Editing an antibody Fv against an S1 RNA-binding domain-containing protein

The target was an S1 RNA-binding domain-containing protein, possibly just one domain of it, with this sequence: MSIAKGQIVEGVVTGITNFGAFIELPGGITGLVHISEVADTYVKDVNDFLKDRDKVKVKVINIDDKGKIGLSIRQAKVKPKKPDISFEDKLSKFIKDSEEKLAFLKKNTEQKRRRNSRS

The starting antibody Fv was: VH: EVQLVESGGGLVQPGGSLRLSCAASGFTFSDDEMHWVRQAPGKGLEWVASINPYNGRTSYADSVKGRFTISADTSKNTAYLQMNSLRAEDTAVYYCARGTFDTSNKYFVDYITDYWGQGTLVTVSS VL: DIQMTQSPSSLSASVGDRVTITCRASQSIGYDLAWYQQKPGKAPKLLIYSADTLQSGVPSRFSGSRSGTDFTLTISSLQPEDFATYYCQQDTLSSTPITFGQGTKVEIK

Backbone model:
Amino acid sequence: MSIAKGQIVEGVVTGITNFGAFIELPGGITGLVHISEVADTYVKDVNDFLKDRDKVKVKVINIDDKGKIGLSIRQAKVKPKKPDISFEDKLSKFIKDSEEKLAFLKKNTEQKRRRNSRS
Amino acid sequence: EVQLVESGGGLVQPGGSLRLSCAASGFTFSDDEMHWVRQAPGKGLEWVASINPYNGRTSYADSVKGRFTISADTSKNTAYLQMNSLRAEDTAVYYCARGTFDTSNKYFVDYITDYWGQGTLVTVSS
Amino acid sequence: DIQMTQSPSSLSASVGDRVTITCRASQSIGYDLAWYQQKPGKAPKLLIYSADTLQSGVPSRFSGSRSGTDFTLTISSLQPEDFATYYCQQDTLSSTPITFGQGTKVEIK
Repeated sequence: MSIAKGQIVEGVVTGITNFGAFIELPGGITGLVHISEVADTYVKDVNDFLKDRDKVKVKVINIDDKGKIGLSIRQAKVKPKKPDISFEDKLSKFIKDSEEKLAFLKKNTEQKRRRNSRS
Repeated sequence: EVQLVESGGGLVQPGGSLRLSCAASGFTFSDDEMHWVRQAPGKGLEWVASINPYNGRTSYADSVKGRFTISADTSKNTAYLQMNSLRAEDTAVYYCARGTFDTSNKYFVDYITDYWGQGTLVTVSS
Repeated sequence: DIQMTQSPSSLSASVGDRVTITCRASQSIGYDLAWYQQKPGKAPKLLIYSADTLQSGVPSRFSGSRSGTDFTLTISSLQPEDFATYYCQQDTLSSTPITFGQGTKVEIK
């Protein structure tokens, strides 16, 4: 499964920290939701909004040169202000671009099936 | 200054029990992971157990599952390793170590194990 | 389980030599690998994390690299204080068990 910037996917919370939450994505790739990206409101404690093993929708907001993935729950809920091109066209392009980038990233992060208790 | 101090090591007979402590200072204990790593005399490093104090999640090496229990008391800023049913092959220096996250970038974190205690010797011998 | 295989198990080199230590993961771990230095009677000291990122305070003669599941620690110009045993370790957030390589003892001629 490819993951690329702008893609919205469902993942599973696998770790909660004071700075955010780790989310396992399809394909076994893990990304981070920073505490500022958990909700539109101020979040003092991530535990007030998320629990381990929750299923959440997340948007891929950044990918670094080592394949680390930045995610947002808040931005996955953002409605378009104004549709200026069809949603289906945007989605089709997004999915294609995401599939290309995720295929590359998955090659670099093949550790997805391990049970992880570090976070 | 980050500091980790192990204690509780000693001589114990096979089948006995021992509780190790790792007193931490210089950081918020609930923010980081804590590990126990052991080193048998003249041998390499072997990971034993980990705890994430923020969510209480623990993990263990297969060689110690069912015998060892890692825990943390955030009010005392201390991690523990309860070792039961000890065997001669558990003889080692036991280090505690801090796993931390570089959070300067809000999109990504790097995980690092940056501070280790001095170790405490556990000898399991008849 | 991921097995980390280091080579060589030991080596001897002169001050000023370029030293290369390798570590192979039994399966893909991405960039989730750390290198440690351990001197006799001391705790391990972190040198490199995320395969190629130098820890603060570590001399720039140390570097790390990755090619697939093969990882390399390089000391560009060996110094007398570099006599030690070096370990690789997988350090991924998503992996258990955490595993170390067997170690590489570097002896100064």

The site combined the target's aromatic Phe19 and Phe22, a stretch from Ile61 to Gly70 bearing Lys66 and Lys68, and a polar flank including Thr14, Asn18 and Asp52. Binder residues are marked VH or VL, and all others belong to the target. Numbering is sequential along each chain. Every structure and outcome here was computed, so each statement about binding is a prediction and none is a measurement. Each variant was built on and compared with the incumbent, the best design up to then.

Variant 1. Valine in place of VH Phe101, in CDR-H3, lowered predicted affinity. The phenylalanine had rested against the target's Phe19 and Phe22, and the variant could not be placed reliably. A short, branched side chain probably could not cover those two rings as well.

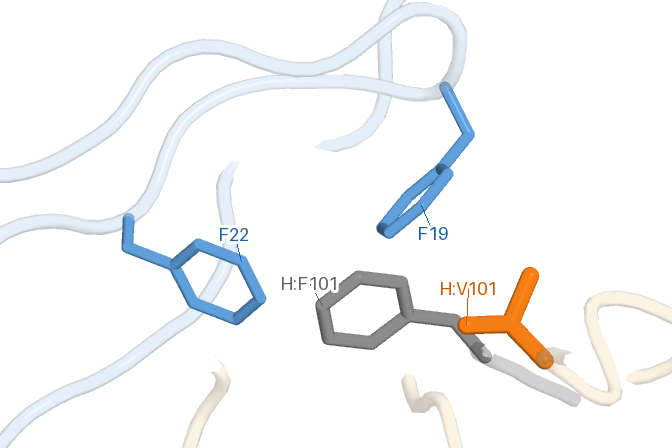
Valine (orange) in place of VH Phe101 (gray), with target Phe19 and Phe22 (blue). These views use one predicted model apiece and draw its polar contacts as dashes; the discussion ignores those that don't recur across predictions.

Variant 2. With aspartate in place of VH Tyr111, in CDR-H3, predicted affinity was far lower. The tyrosine had no lasting target contact and the new pose was uncertain, so contacts did not explain the loss. A charge here may have disturbed the loop.

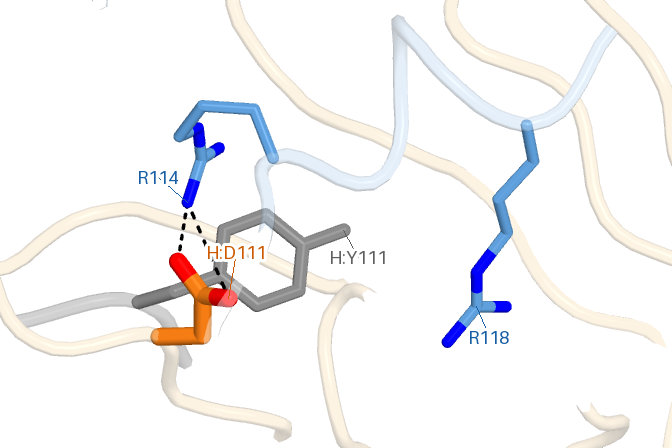
Aspartate in place of VH Tyr111, with target Arg114 and Arg118.

Variant 3. Tyrosine in place of VH Lys106 (CDR-H3) and histidine in place of VL Ser95 (CDR-L3) together gave higher predicted affinity. The lysine had touched only His34, whereas the tyrosine lay across His34, Ser36 and Glu37 and hydrogen-bonded to Glu37. A ring with a polar tip plausibly suited this polar patch. The histidine reached Thr14, where the serine had lacked a partner. The binder shifted, and VH Asp31 stopped packing against Asn18. Both edits entered the incumbent, their separate shares unknown.

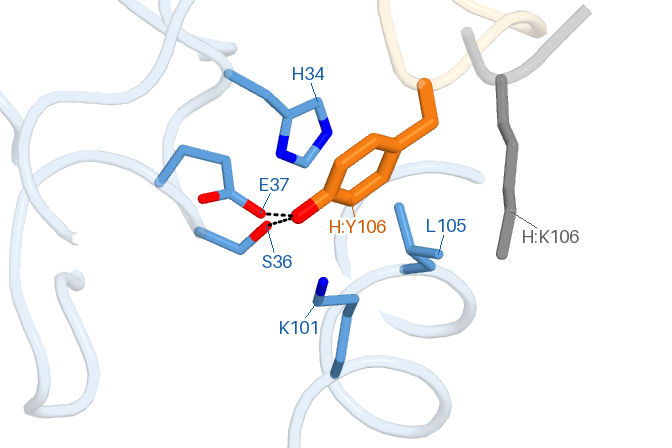
Tyrosine in place of VH Lys106, with the old binder overlaid on the new pose beside target His34, Ser36 and Glu37.

Variant 4. Threonine in place of the new VL His95 led to lower predicted affinity. The contact with Thr14 disappeared and the pose moved, suggesting that this position needed the reach of the histidine ring.

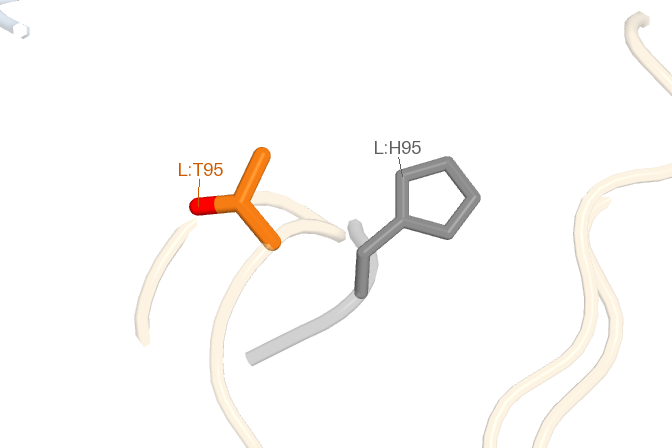
Threonine in place of VL His95, with the old binder overlaid on the new pose and no target residue near enough to draw.

Variant 5. Proline in place of VH Tyr106, aspartate in place of VL Tyr31 (CDR-L1) and glycine in place of VL His95 made predicted affinity much lower. The three rings had engaged the His34 patch, Lys66 and Thr14, respectively, and no dependable pose emerged without them. Proline and glycine also alter backbone flexibility, but no single edit could be blamed.

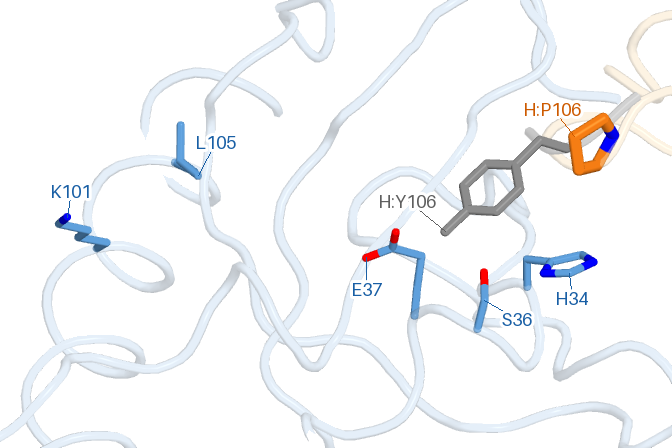
Proline in place of VH Tyr106, with target His34, Ser36 and Glu37.

Variant 6. This variant had glutamine in place of both VH Phe27 (CDR-H1) and VL Tyr31, plus threonine in place of VL His95, and its predicted affinity was lower. Neither residue at VH position 27 engaged the target. VL Gln31 only grazed Lys66, where the tyrosine had packed, and the threonine again missed Thr14. As the binder moved, the backbone hydrogen bonds from VH Val109 to Lys68 and VL Ser50 to Lys66 broke. The threonine had already hurt alone, so the glutamines' effects remained unclear.

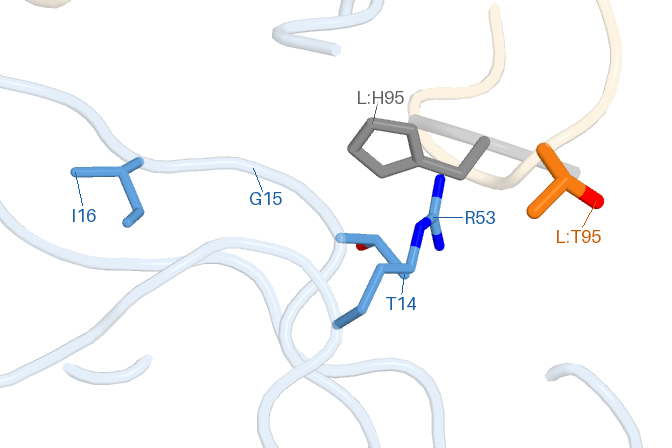
Threonine in place of VL His95, with target Thr14, Gly15, Ile16 and Arg53.

Variant 7. Leucine in place of VH Thr100, in CDR-H3, left predicted affinity about the same. The threonine had no regular partner, and the leucine merely brushed Arg115 and Arg118, apparently too lightly to matter. The incumbent stayed.

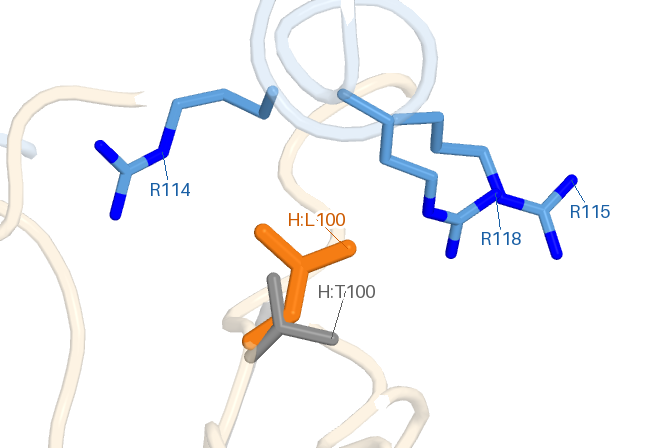
Leucine in place of VH Thr100, with target Arg114, Arg115 and Arg118.

Variant 8. Aspartate in place of VH Ser104, in CDR-H3, sharply lowered predicted affinity. The serine had made no consistent target contact, and the variant's placement was doubtful. Contacts offered no explanation, though the loop may have tolerated the charge poorly.

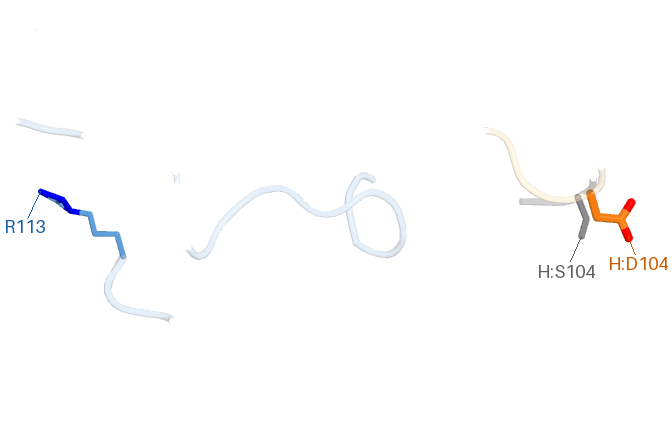
Aspartate in place of VH Ser104, with target Arg113.

Variant 9. CDR-H3 received serine in place of VH Asp102, aspartate in place of VH Thr103 and alanine in place of VH Ile112. Predicted affinity was far lower. Previously, VH Asp102 had skimmed Arg115, VH Thr103 had leaned on Phe19, and VH Ile112 had no stable target contact. The new complex could not be modelled with confidence. A carboxylate beside nonpolar Phe19 was a plausible cause, but was not tested alone.

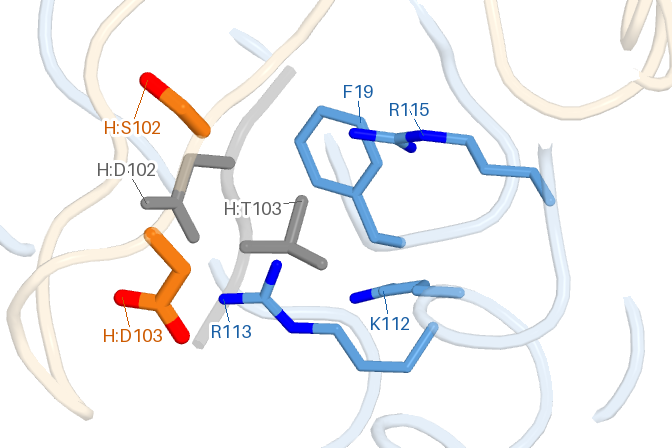
Aspartate in place of VH Thr103 and serine in place of VH Asp102, overlaid on the earlier pose with target Phe19, Lys112, Arg113 and Arg115.

Variant 10. With glutamine in place of VH Phe27 and, in CDR-H3, valine in place of VH Arg98 and arginine in place of VH Phe108, predicted affinity was much lower. Of the three, only VH Phe108 had held the target, nestling among Asn62, Ile63, Asp64, Lys68, Ile69 and Gly70. No trustworthy pose remained. Arginine may have fitted badly beside Lys68, although the other two edits could have removed support for the loops.

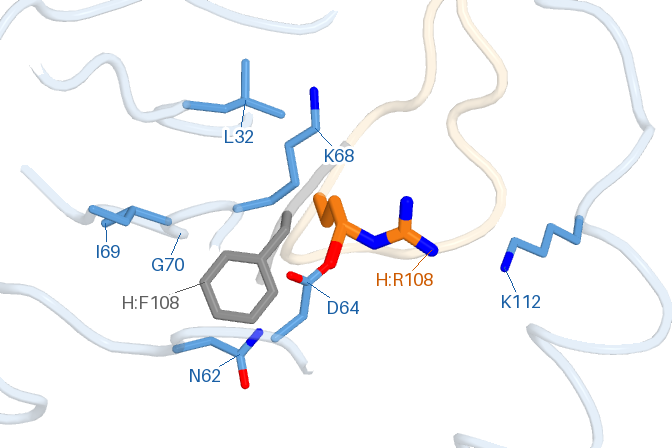
Arginine in place of VH Phe108, with target Asn62, Asp64, Lys68, Ile69 and Gly70.

Variant 11. Asparagine in place of VH Asp110, in CDR-H3, gave lower predicted affinity. A salt bridge to Lys68 dwindled to a glancing contact. In the shifted pose VL Asp32 paired with that lysine instead, without making up the loss. Since asparagine is nearly the same size as aspartate, the charge was probably what counted.

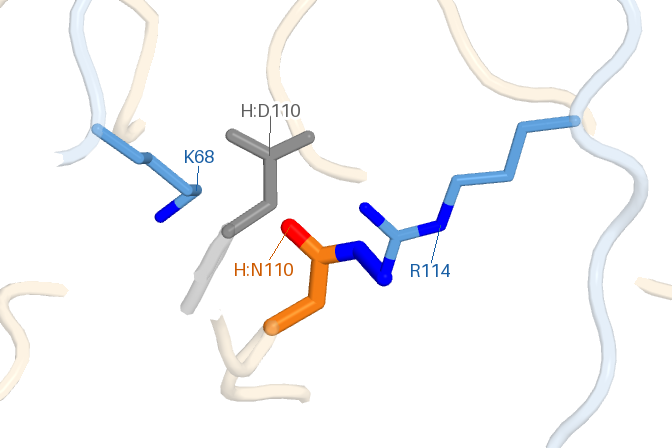
Asparagine in place of VH Asp110, with target Lys68 and Arg114.

Variant 12. Isoleucine in place of VH Thr113, near the end of CDR-H3, gave higher predicted affinity and was carried forward. Neither side chain touched the target consistently, so direct contacts did not account for the gain. The pose shifted, perhaps because the more hydrophobic residue changed how the loop sat.

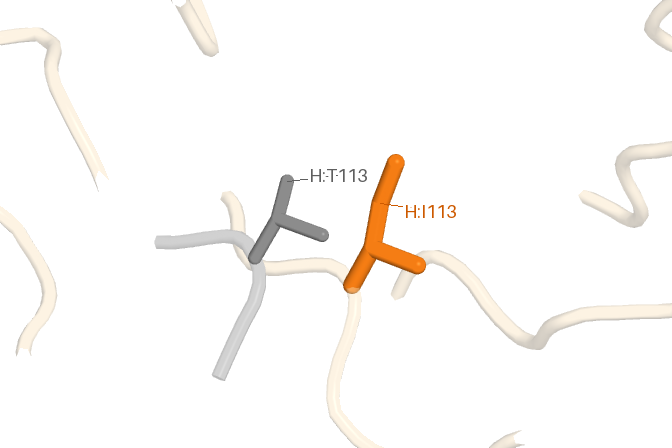
Isoleucine in place of VH Thr113, with no target residue near enough to draw.

Variant 13. With tyrosine in place of VL Asp32, in CDR-L1, predicted affinity was higher. The incumbent's aspartate had no steady target partner, while the longer tyrosine hydrogen-bonded to the backbone of Thr30. The binder resettled, adding backbone hydrogen bonds from VL Thr92 to Thr30 and VL Leu93 to Thr14, and packing VH Tyr54 against Asn47. These gains apparently outweighed the hydrogen bonds lost between VH Asn55 and Ile16, VH Val109 and Lys68, and VL Ser50 and Lys66. The edit was kept.

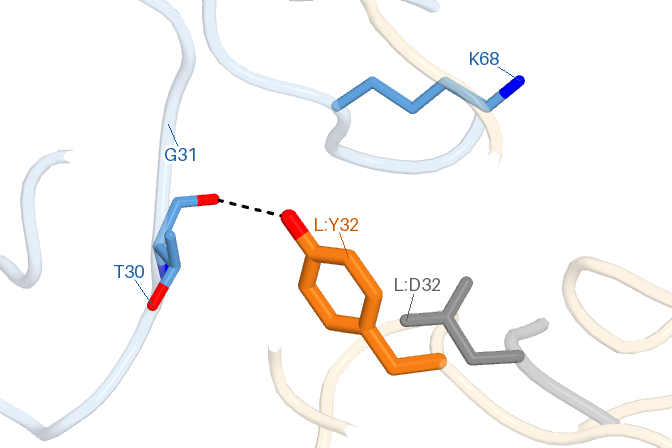
Tyrosine in place of VL Asp32, with target Thr30, Gly31 and Lys68.

Variant 14. CDR-H3 received tryptophan in place of VH Thr100, glutamine in place of VH Tyr111 and alanine in place of VH Ile112. Predicted affinity was higher, and all three joined the incumbent. None of these positions held the target before or after. Elsewhere, VL Leu93 gained packing against Thr30 and VH Phe101 lost it against Thr17, so the benefit seemed indirect and could not be assigned to one edit. The result also suggested that variant 2 had suffered more from gaining aspartate than from losing tyrosine.

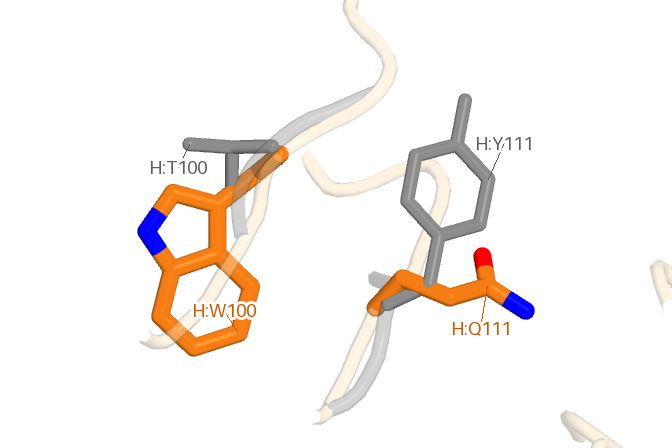
Tryptophan in place of VH Thr100 and glutamine in place of VH Tyr111, with no target residue near enough to draw.

Variant 15. Phenylalanine in place of VL Gly30 and tryptophan in place of VL Tyr31 (CDR-L1), with tyrosine in place of VL Thr53 (CDR-L2), left predicted affinity essentially unchanged. The phenylalanine made new contacts with Gly28 and Ile29. VL Tyr31 had by then rested on Lys68, and the tryptophan added Ile29, Lys66 and Gly67. VL position 53 traded its hydrogen bond to Lys66 for packing there and a hydrogen bond to Lys68. Backbone hydrogen bonds also formed elsewhere, yet the extra contact brought no clear gain, and the edits were dropped.

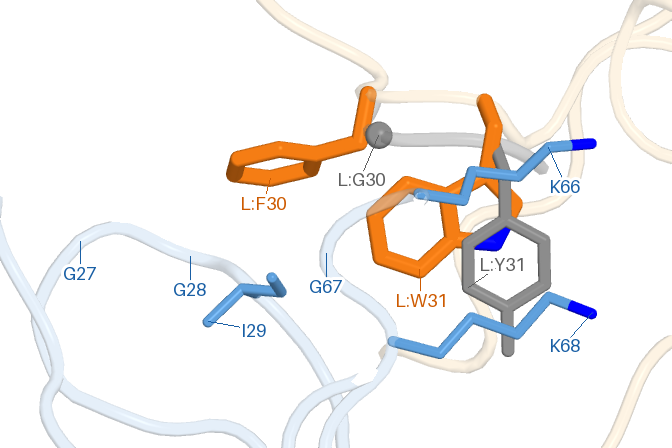
Tryptophan in place of VL Tyr31 and phenylalanine in place of VL Gly30, with target Gly28, Ile29, Lys66, Gly67 and Lys68.

Variant 16. Lysine in place of VH Tyr106, with asparagine in place of VL Thr92 and isoleucine in place of VL Leu93 (CDR-L3), resulted in far lower predicted affinity. The lysine kept His34 but lost Ser36 and Glu37. The asparagine still hydrogen-bonded to Thr30, while the isoleucine kept Phe22 but let go of Thr14 and Thr30. VL His95 also lost its hold on Thr14 and Asp52, though VL Ser94 now met Thr14. The damage could have come from either loop or both.

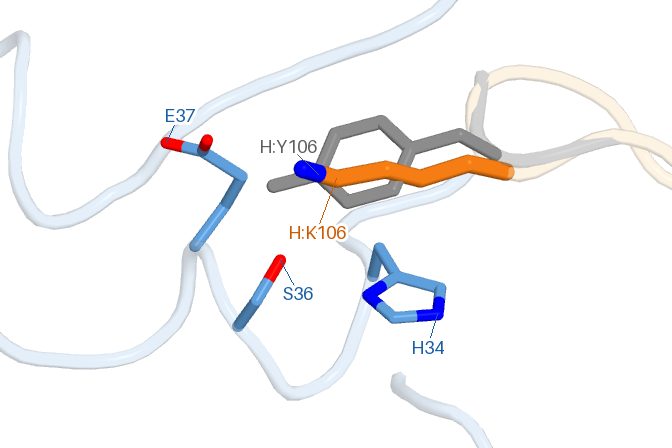
Lysine in place of VH Tyr106, with target His34, Ser36 and Glu37.

The best design was variant 14, which combined its edits with those of variants 3, 12 and 13. Its interface was confidently modelled, and its predicted affinity was far higher than the starting design's.

Its sequence was: VH: EVQLVESGGGLVQPGGSLRLSCAASGFTFSDDEMHWVRQAPGKGLEWVASINPYNGRTSYADSVKGRFTISADTSKNTAYLQMNSLRAEDTAVYYCARGWFDTSNYYFVDQAIDYWGQGTLVTVSS VL: DIQMTQSPSSLSASVGDRVTITCRASQSIGYYLAWYQQKPGKAPKLLIYSADTLQSGVPSRFSGSRSGTDFTLTISSLQPEDFATYYCQQDTLSHTPITFGQGTKVEIK

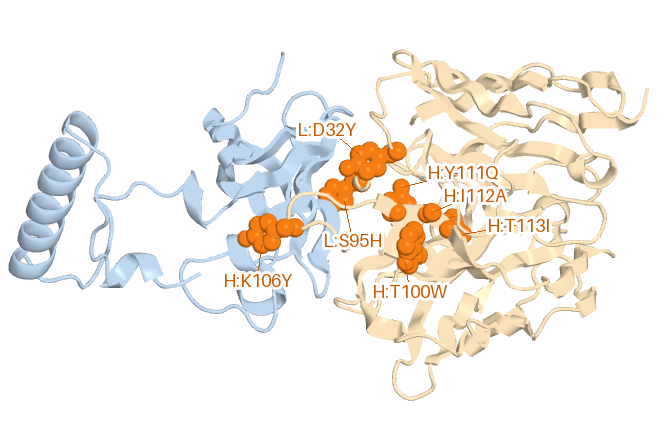
The final complex, with the target pale blue, the binder pale orange and the side chains that differ from the start as orange spheres.

Against this target, the predictions favored an aromatic CDR-H3: VH Phe101 on Phe19 and Phe22 and, judging from combined edits, VH Tyr106 across His34, Ser36 and Glu37 and VH Phe108 along the stretch from Asn62 to Gly70. They favored a negative charge at VH position 110 to pair with Lys68, and polar rings with enough reach at VL Tyr32, for Thr30, and VL His95, for Thr14 and Asp52. VH Tyr54 and VH Arg57 held the polar flank but were never varied. Away from direct contact, the predictions preferred VH Ile113 and, as a set, VH Trp100, VH Gln111 and VH Ala112. They disfavored shrinking the contacting rings and placing aspartate at VH positions 104, 111 and possibly 103, and they gave no clear reward for extra aromatic bulk around Lys66.